The target is an organic solvent tolerance-like N-terminal domain-containing protein, and the binder is a nanobody of 115 residues. Both chains are numbered sequentially from their first residue, so the nanobody positions are not those of an antibody numbering scheme.

Target sequence: MDRLYIHSDNLVIDQTKNQACFTGEVILWFDDMMVKTTNLEIFYKTVDNKKTIDYISIPSRLIAKRSNGQELLTATSAKYFVERKELVLLGDVIVQNKDGIIKTDKLVYYTELNNIDYSKSKN

Starting nanobody: QVQLVESGGGLVQAGGSLRLSCAASGFKLFSGIMAWYRQAPGKEREWVAAIQLIFGSTKYADSVKGRFTISRDNAKNTVYLQMNSLKPEDTAVYYCYVRAGGEYWGQGTQVTVSA

Computed backbone of the complex, before any changes:
């Protein structure tokens, strides 16, 4: 079971916009990652009359660490698409791993390696 | 144009080994997922193994764990599947898959394991 934990100084829920906004010393734990930032927004969607998380937006600078502590990602913003396990990092992206440092403008990271949508396969 | 080309399939006796290759062209295998899937006759395509390219993290289906190893060669833009201790139930068409902004499939390569 995948769990999502968020710590922050402040939380504001706006049900008319289907979002929750976390500010101040934001720490997010999910899958194999821990993320630190200052602003985080959860956007919900309605599926079968139930609210579920659609995606998480991190509109401010973030540091993401893998659970082993040796692999780091930094970026100026990110989005996490919960169902497809896809973390998109944007802006001055720096990856630090055991082999060195990689810099790029955009990085797509998948937190689950066997999540594929076969519905795109046609006859 | 993105293309994935598998090779290395064939006929092998049970207990034997094969090494599959998936060469990519039209993009660099820098980030995203590269994976192997397989499909036996009359069955649904199933996930076998995957590698997260930026960190080299791997994951395996329980049925192949300890027998199969996924690896990569960034200089050749190629991913491999080393298949050891092959069993008749490993018989299938093996497909290379890449998810890196888009989703891409190879043509498949046949692996046949005889008793």
């Amino acid at each position: 079971m995948d769990r999502l934990y968020i710590h922050s100084d402040n939380l504001v829920i706006d049900q008319t916009k289907n979002q929750a906004c976390f500010t101040g010393e934001v720490i997010l734990w999910f899958d194999d990652m821990m993320v630190k930032t200052t602003n985080l927004e959860i956007f919900y969607k309605t599926v079968d009359n139930k609210k579920t998380i659609d995606y998480i937006s991190i509109p401010s600078r973030l540091i993401a660490k893998r659970s082993n502590g040796q692999e780091l990602l930094t970026a100026t913003s990110a989005k996490y698409f919960v169902e497809r396990k896809e973390l998109v990092l944007l802006g001055d992206v720096i990856v630090q791993n055991k082999d060195g440092i990689i810099k790029t403008d955009k990085l797509v990271y998948y937190t689950e390696l066997n999540n594929i949508d076969y519905s795109k396969s046609k006859n | 144009q993105v293309q994935l080309v598998e090779s290395g399939g064939g006929l092998v006796q049970a207990g034997g080994s094969l090494r599959l290759s998936c060469a990519a062209s039209g993009f660099k295998l820098f980030s995203g997922i590269m994976a192997w899937y397989r499909q036996a006759p009359g069955k649904e395509r199933e996930w076998v193994a995957a590698i997260q390219l930026i960190f080299g993290s791997t994951k395996y289906a329980d049925s192949v764990k300890g027998r199969f190893t996924i690896s990569r060669d960034n200089a050749k833009n190629t991913v491999y599947l080393q298949m050891n201790s092959l069993k008749p139930e490993d018989t299938a068409v093996y497909y290379c898959y890449v998810r890196a902004g888009g989703e891409y499939w190879g043509q498949g390569t046949q692996v046949t394991v005889s008793a």

All three CDRs of the starting design meet the target. In CDR1, F30 and S31 lie against the target's L107, and I33 against its Y110 and L113. CDR2 supplies the broadest contact: F55 covers the target's R66, E71, L73, V95, N97 and Y109, with I54, Q52 and S57 beside it. In CDR3, Y97 meets the target's I116 and R99 its Y110. Framework residues such as W47 and W105 add contacts at the edge. The site is mixed: greasy and aromatic strand residues, charged R66 and E71, and a polar loop around N114.

Every structure and every verdict on binding below is computed; none has been measured. Each variant is compared with the running best, which at first is the starting design.

## Variant 1: I54->S

I54 sits in CDR2. In the running best it packs against the target's V95, L107 and Y109, and its backbone hydrogen-bonds to the target's N97. The mutation swaps a greasy, branched side chain for a small polar one.

The variant comes out behind in the prediction, so I54 stays. The model does not settle on a way for S54 to sit, which leaves no new contacts to explain the loss.

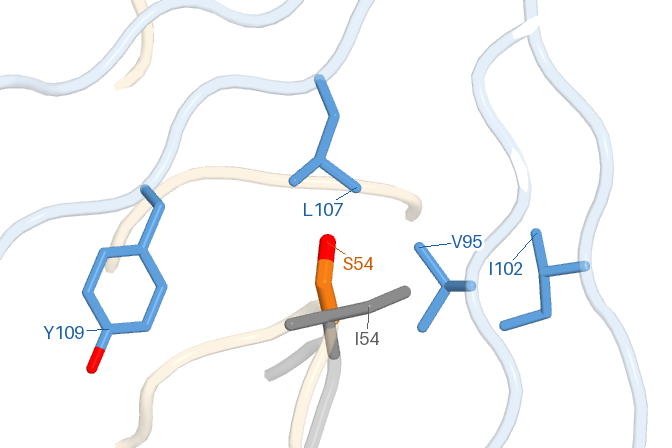
Close-up of I54->S, with the old side chain in gray, the new one in orange and the target's V95, I102, L107 and Y109 in blue. The close-ups each come from a single predicted structure, whose polar contacts are dashed; the text counts only contacts that most of the models share.

## Variant 2: F55->L

F55, also in CDR2, touches more of the target than any other binder residue: R66, E71, L73, V95, N97 and Y109. Leucine is still hydrophobic but has no aromatic ring.

This mutation is predicted to impair binding, and F55 is kept. No reliable placement emerges for L55. A likely reason is that leucine, lacking the broad flat ring, cannot cover so mixed a patch as well.

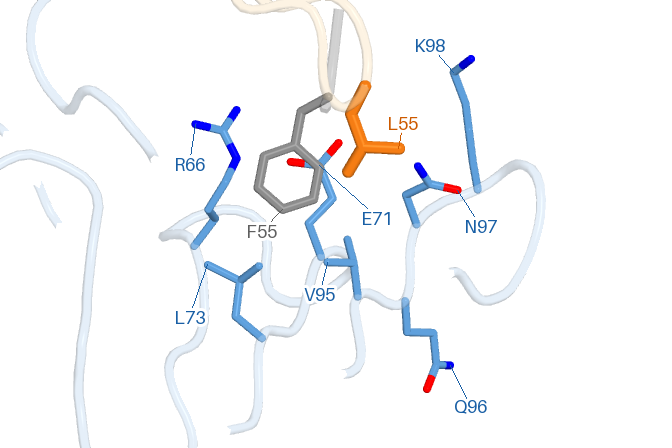
Close-up of F55->L, laid onto the earlier design's pose, with the target's R66, E71, L73, V95, Q96, N97 and K98.

## Variant 3: R99->I

R99 is in CDR3, where its long, positively charged side chain lies against the target's Y110. Isoleucine is shorter, uncharged and unable to hydrogen-bond through its side chain.

The result is a large predicted loss, and the running best is unchanged. The modelled position of I99 is too uncertain to read contacts from. Arginine can both lie against an aromatic ring and offer polar contacts, so losing that combination probably matters here.

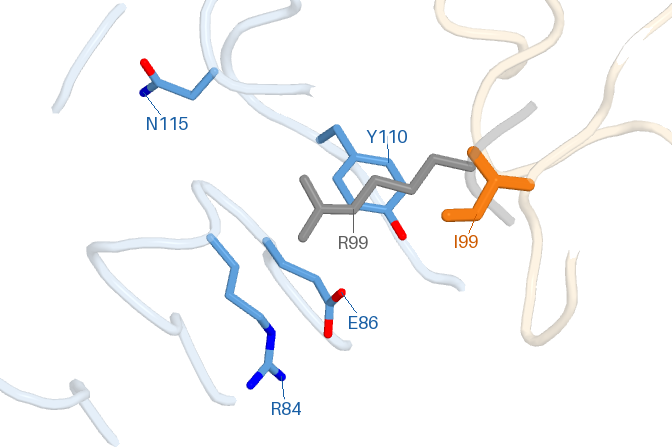
Close-up of R99->I, with the target's R84, E86, Y110 and N115.

## Variant 4: G101->A

G101 is near the end of CDR3 and only grazes the target's Y110. Alanine adds a single methyl group.

The mutation is predicted to be harmless, with no real change either way, and G101 stays. A101 makes no lasting contact with the target. That fits the result: a small group was added where little was being touched.

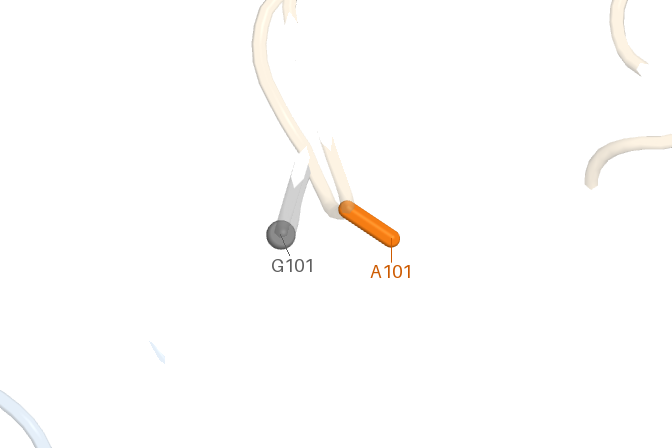
Close-up of G101->A, where no target residue is close enough to be drawn.

## Variant 5: G101->P

The same glycine, with the same slight touch on the target's Y110, now becomes proline, which is bulkier and stiffens the backbone.

Again the prediction hardly moves, and the running best keeps G101. P101 does gain a contact, packing against the target's V108. One extra greasy contact at this spot seems to be worth little in the model.

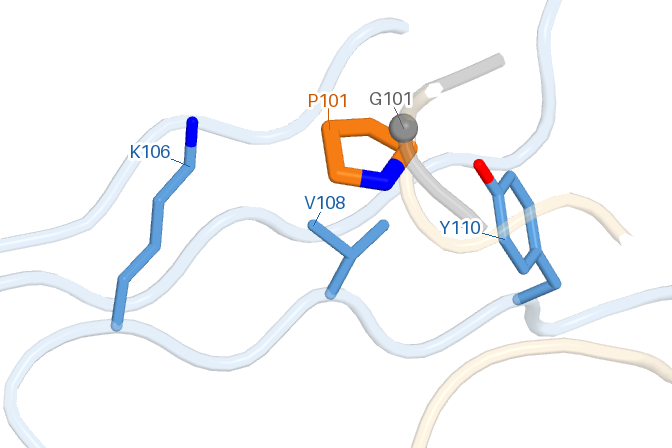
Close-up of G101->P, with the target's K106, V108 and Y110.

## Variant 6: S57->Y

S57 is in CDR2, and its hydrogen bond to the target's R66 is its one notable contact. Tyrosine keeps a hydroxyl group but adds a large aromatic ring.

The variant is predicted to be neutral, and S57 is retained. Y57 hydrogen-bonds to both R66 and E71 of the target and packs against them. Elsewhere, however, the binder's Q52 loses its hydrogen bond to the backbone of the target's Y110. The gain and the loss may roughly cancel.

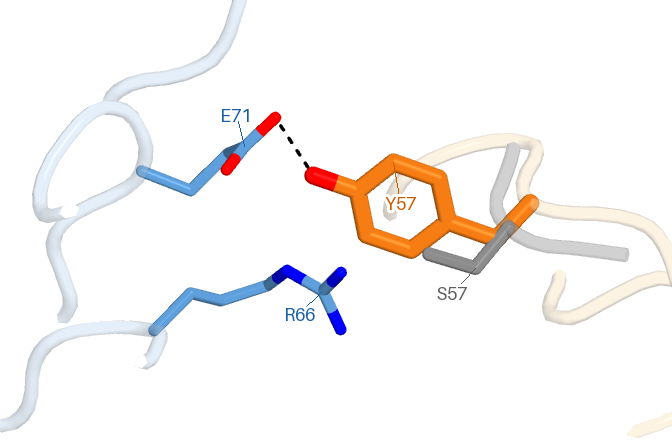
Close-up of S57->Y, with the target's R66 and E71.

## Variant 7: A100->D

A100 lies in CDR3 between R99 and G101 and has no lasting contact with the target. Aspartate brings a negative charge and a slightly longer side chain.

This mutation is predicted to improve binding, and D100 is carried forward into a new running best. Yet D100 makes only slight contact with the target's V108 and Y110. The contacts do not explain the gain.

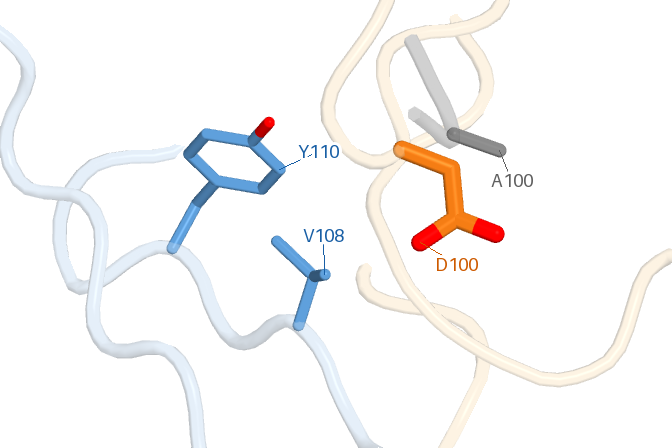
Close-up of A100->D, with the target's V108 and Y110.

## Variant 8: G32->A + F55->L

Two mutations are made together. G32, in CDR1, has no side chain, and its backbone pairs by hydrogen bond with the backbone of the target's V108. F55 still covers its wide patch from R66 to Y109. Alanine adds a methyl group at the first position; leucine removes the ring at the second.

The pair is predicted to destabilize the complex badly, and neither mutation is kept. Neither new residue has a dependable modelled position. The lost ring may contribute, as F55->L alone was also predicted to be harmful in the starting design, but the pair cannot show how the damage is shared.

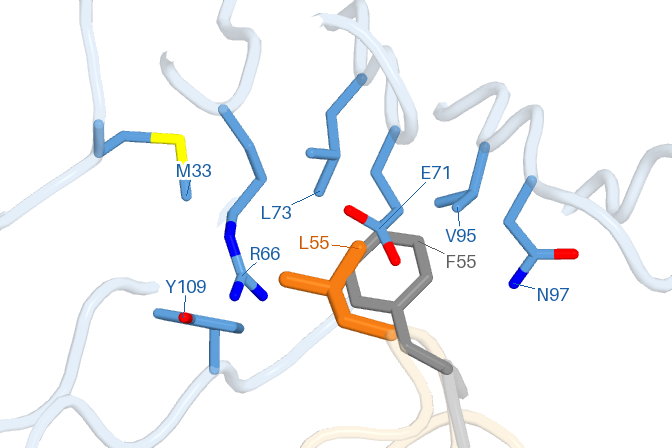
Close-up of F55->L from this double variant, with the target's M33, R66, E71, L73, V95, N97 and Y109.

## Variant 9: Q52->F

Q52 is in CDR2. It packs against the target's Y109 and L113, and its side chain hydrogen-bonds to the backbone of Y110. Phenylalanine is larger and wholly hydrophobic.

The variant falls far behind in the prediction, so Q52 remains. The model gives no trustworthy arrangement for F52. The likely cost is the hydrogen bond, which a phenylalanine side chain cannot replace.

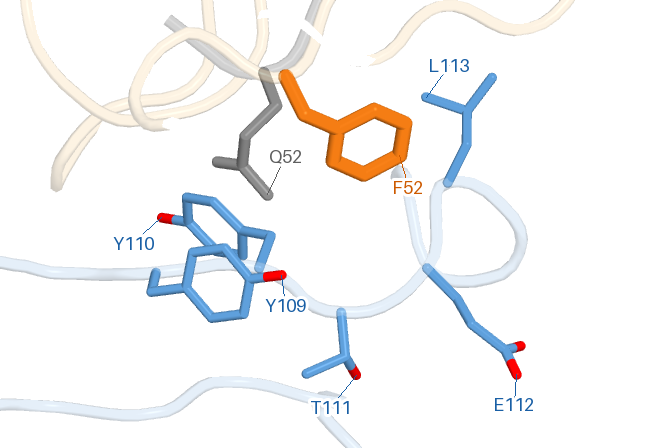
Close-up of Q52->F, with the target's Y109, Y110, T111, E112 and L113.

## Variant 10: S31->Y

S31 is a small CDR1 residue resting against the target's L107. Tyrosine is far bulkier, though it too carries a hydroxyl group.

The mutation is predicted to be strongly harmful, and S31 stays in the running best. Where Y31 would sit remains unclear. Since the hydroxyl is preserved, size is the likelier problem: there may be no room for a large ring so close to the target.

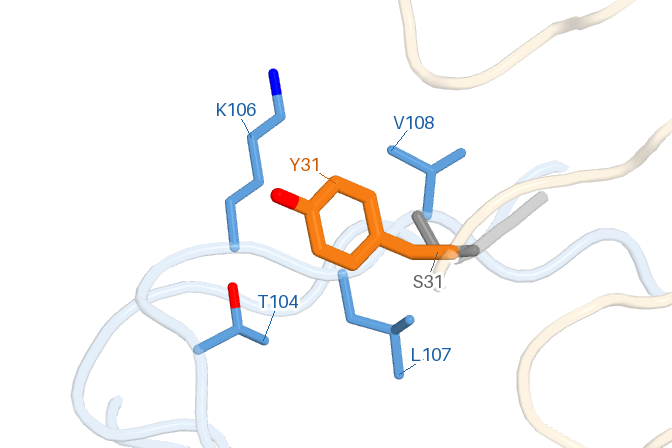
Close-up of S31->Y, with the target's T104, K106, L107 and V108.

## Variant 11: G32->P + Q52->V

Both positions hydrogen-bond to the target's strand. G32 does so backbone to backbone with V108, while the side chain of Q52 reaches the backbone of Y110 and also packs against Y109 and L113. Proline makes the backbone rigid; valine is greasy and has no polar group in its side chain.

Together they bring a large predicted loss, and both are dropped. No contacts can be read with confidence at either position. Losing the polar contacts with the strand is a reasonable suspect, but the two mutations cannot be separated here.

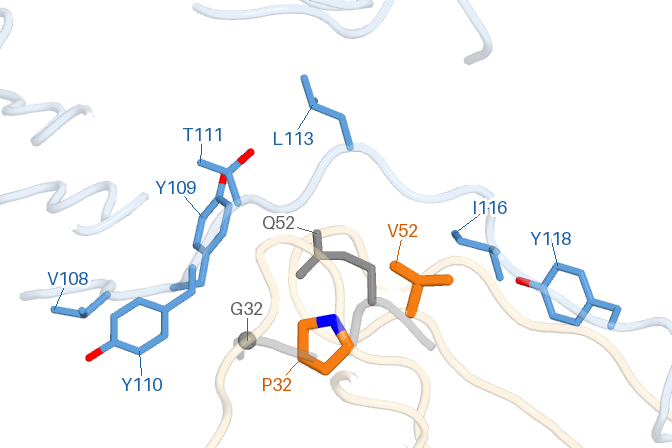
Close-up of Q52->V and G32->P, with the target's V108, Y109, Y110, T111, L113, I116 and Y118.

## Variant 12: F55->Y + Y97->D

F55 covers the target's R66, E71, L73, V95, N97 and Y109. Y97, in CDR3, has no lasting contact with the target in the running best. Tyrosine keeps the ring at 55 and adds a hydroxyl group, while aspartate replaces an aromatic residue with a small charged one at 97.

The double variant is predicted to impair binding severely, and the running best stands. Neither Y55 nor D97 settles into a clear position. The added hydroxyl may sit poorly against the greasy part of the patch, or the change at 97 may be to blame; the result does not say which.

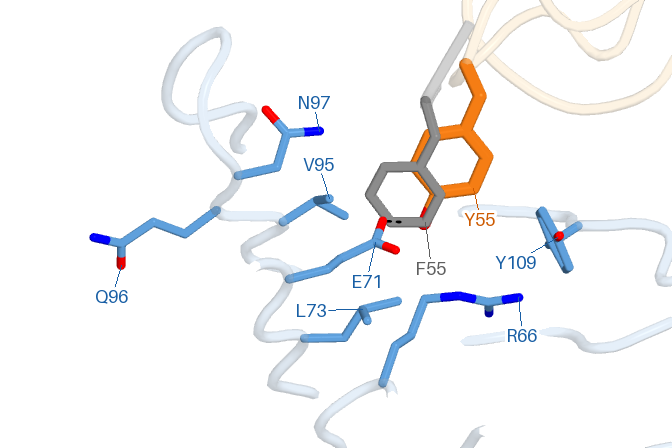
Close-up of F55->Y from this double variant, with the target's R66, E71, L73, V95, Q96, N97 and Y109.

## Variant 13: G32->R + Y97->N

G32 again starts with its backbone hydrogen bond to the backbone of the target's V108, and Y97 with no steady contact. Arginine puts a long, charged side chain where there was none; asparagine is smaller than tyrosine and has no ring.

The prediction drops sharply, and neither mutation is adopted. Both new residues lack a dependable placement. Arginine's bulk beside the strand could well be part of the trouble, though the share due to Y97->N is unknown.

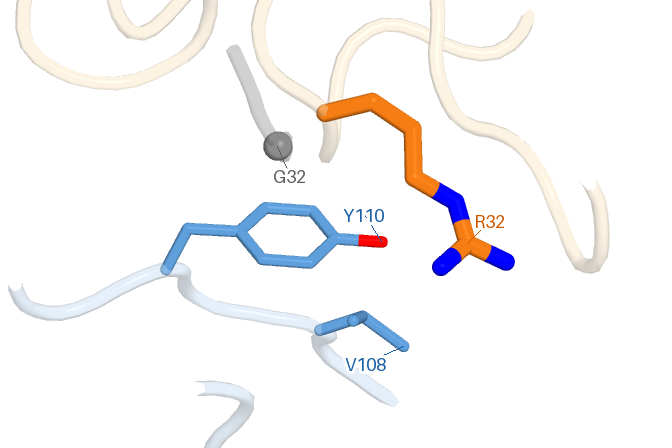
Close-up of G32->R from this double variant, with the target's V108 and Y110.

## Variant 14: I54->S

The first mutation returns, this time in a running best that carries D100. Here I54 packs against the target's V95 and L107, and its backbone hydrogen-bonds to N97.

The variant now comes out ahead in the prediction, and S54 joins D100 in the running best. S54 packs only against L107. Elsewhere, the binder's S31 gains a hydrogen bond to the backbone of V108 and R99 gains one to Y110, while S57 loses its bond to R66. The new polar contacts may outweigh the lost greasy ones. Why the same mutation fared worse in the starting design is not clear from the contacts.

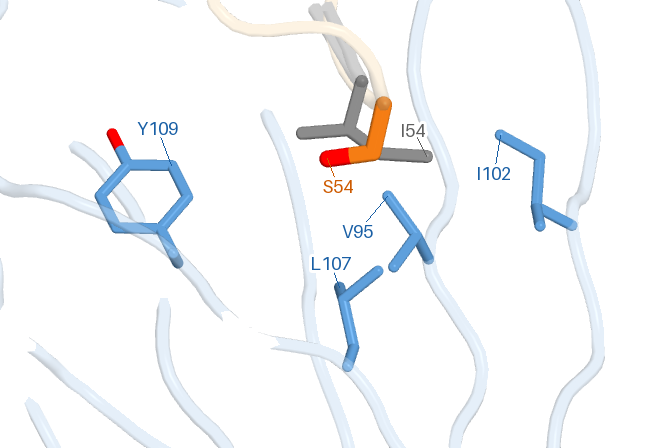
Close-up of I54->S in the later design, with the target's V95, I102, L107 and Y109.

## Variant 15: G32->A

Now G32->A is tested alone. G32 still has its backbone hydrogen bond to the backbone of the target's V108, and the mutation adds only a methyl group.

Even so, it is predicted to destabilize the complex greatly, and G32 is kept. A32 has no reliable position in the model. The spot is probably too tight for any side chain, even the smallest.

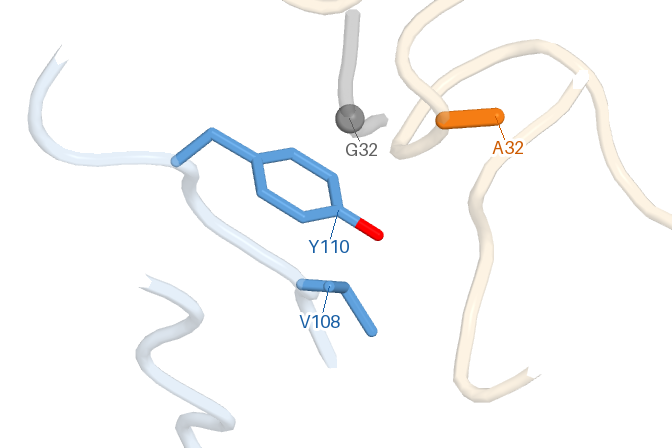
Close-up of G32->A, with the target's V108 and Y110.

## Variant 16: S54->L

S54 packs against the target's L107. Leucine restores a large greasy side chain at this position, close in character to the original isoleucine.

A large predicted loss follows, and S54 remains. This time the contacts can be read. L54 packs against V95 and L107, and its backbone hydrogen-bonds to N97. But S31 and G32 both lose their hydrogen bonds to V108, and the framework's Y37 shifts from the target's Y118 to I116. The bulkier side chain seems to win its own contacts at the expense of CDR1.

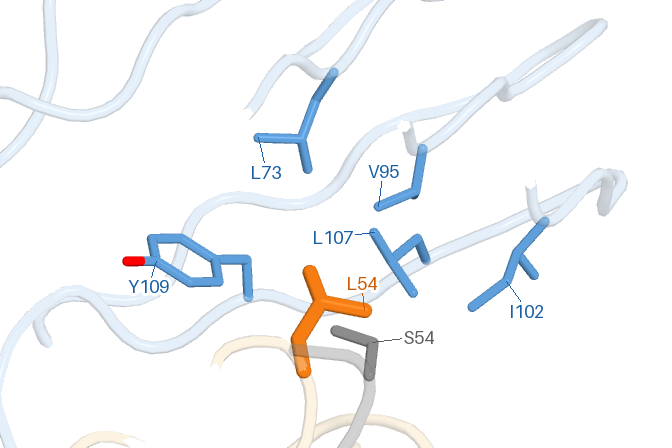
Close-up of S54->L, with the target's L73, V95, I102, L107 and Y109.

## Variant 17: I33->V + S57->D

I33, in CDR1, packs against the target's Y110. S57, in CDR2, now only brushes the target's L113. Valine is slightly smaller than isoleucine and equally greasy; aspartate replaces a neutral side chain with a negative one.

The pair is predicted to be very helpful, and both mutations enter the running best. V33 packs against Y110 and L113. D57 forms a salt bridge with the target's R66, although it also lies near D32, a target residue of the same charge. Nearby, F30 gains V95 and gives up T104. Pairing opposite charges at R66 is a plausible source of the gain, but neither mutation was tested alone.

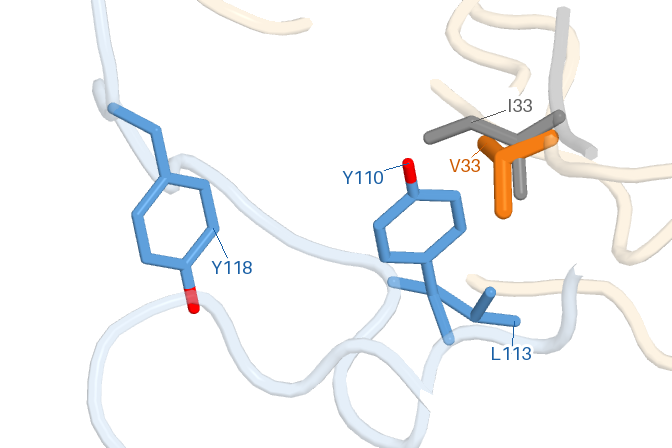
Close-up of I33->V from this double variant, with the target's Y110, L113 and Y118.

## Variant 18: G101->S

G101 now makes a backbone hydrogen bond to the target's Y110. Serine adds a small polar side chain.

The prediction is essentially level, and G101 is kept. S101 preserves the bond to Y110 and adds a hydrogen bond to the target's K106. That extra bond apparently counts for little in the model.

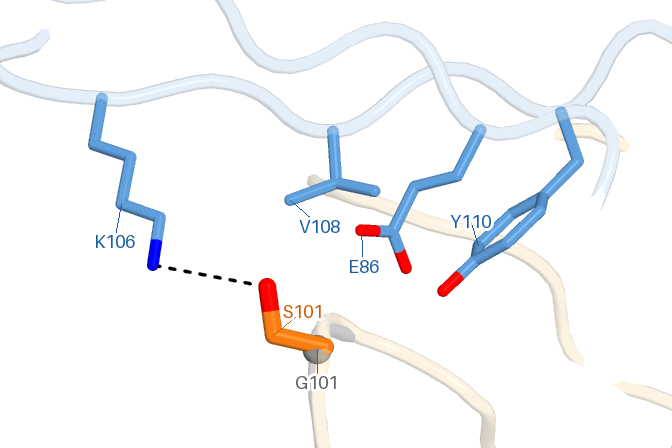
Close-up of G101->S, with the target's E86, K106, V108 and Y110.

## The best design

The overall best is the design reached with I33->V + S57->D. It differs from the start by V33, S54, D57 and D100, and is predicted to bind far better than the starting design.

Final nanobody: QVQLVESGGGLVQAGGSLRLSCAASGFKLFSGVMAWYRQAPGKEREWVAAIQLSFGDTKYADSVKGRFTISRDNAKNTVYLQMNSLKPEDTAVYYCYVRDGGEYWGQGTQVTVSA

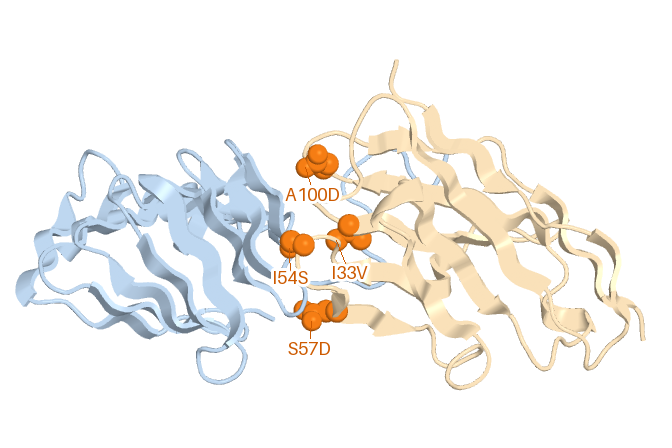
The whole final complex, with the target in pale blue, the binder in pale orange and the side chains that differ from the start as orange spheres.

## What this target wants from a binder

The predictions favor a close fit in CDR1. Position 32 should stay glycine: alanine alone is costly, and proline and arginine fail in pairs. Position 31 favors a small residue such as serine over tyrosine. Valine at 33 suits the greasy contact with the target's Y110 and L113, though its benefit was seen only alongside D57.

In CDR2, Q52 offers both packing and a side-chain hydrogen bond to the target strand. Phenylalanine alone loses heavily, and valine does so in a pair. Position 55 favors phenylalanine; leucine alone is worse, while tyrosine was tried only with a second change. Position 54 depends on its surroundings: serine is predicted to hurt in the starting design but to help once D100 is present, after which leucine is harmful. At 57, a negative charge facing the target's R66 looks promising, with the credit still shared with V33.

In CDR3, R99 should keep its long, charged side chain against the target's Y110. Aspartate at 100 is favored for reasons the contacts do not show. Position 101 is tolerant, as alanine, proline and serine all change little. Position 97 remains open, since it was changed only in pairs.

The main things to avoid are bulk where CDR1 meets the target's L107 and V108, and greasy replacements for Q52 or R99. A new contact is not enough by itself: the predictions favor mutations that leave the neighboring hydrogen bonds in place.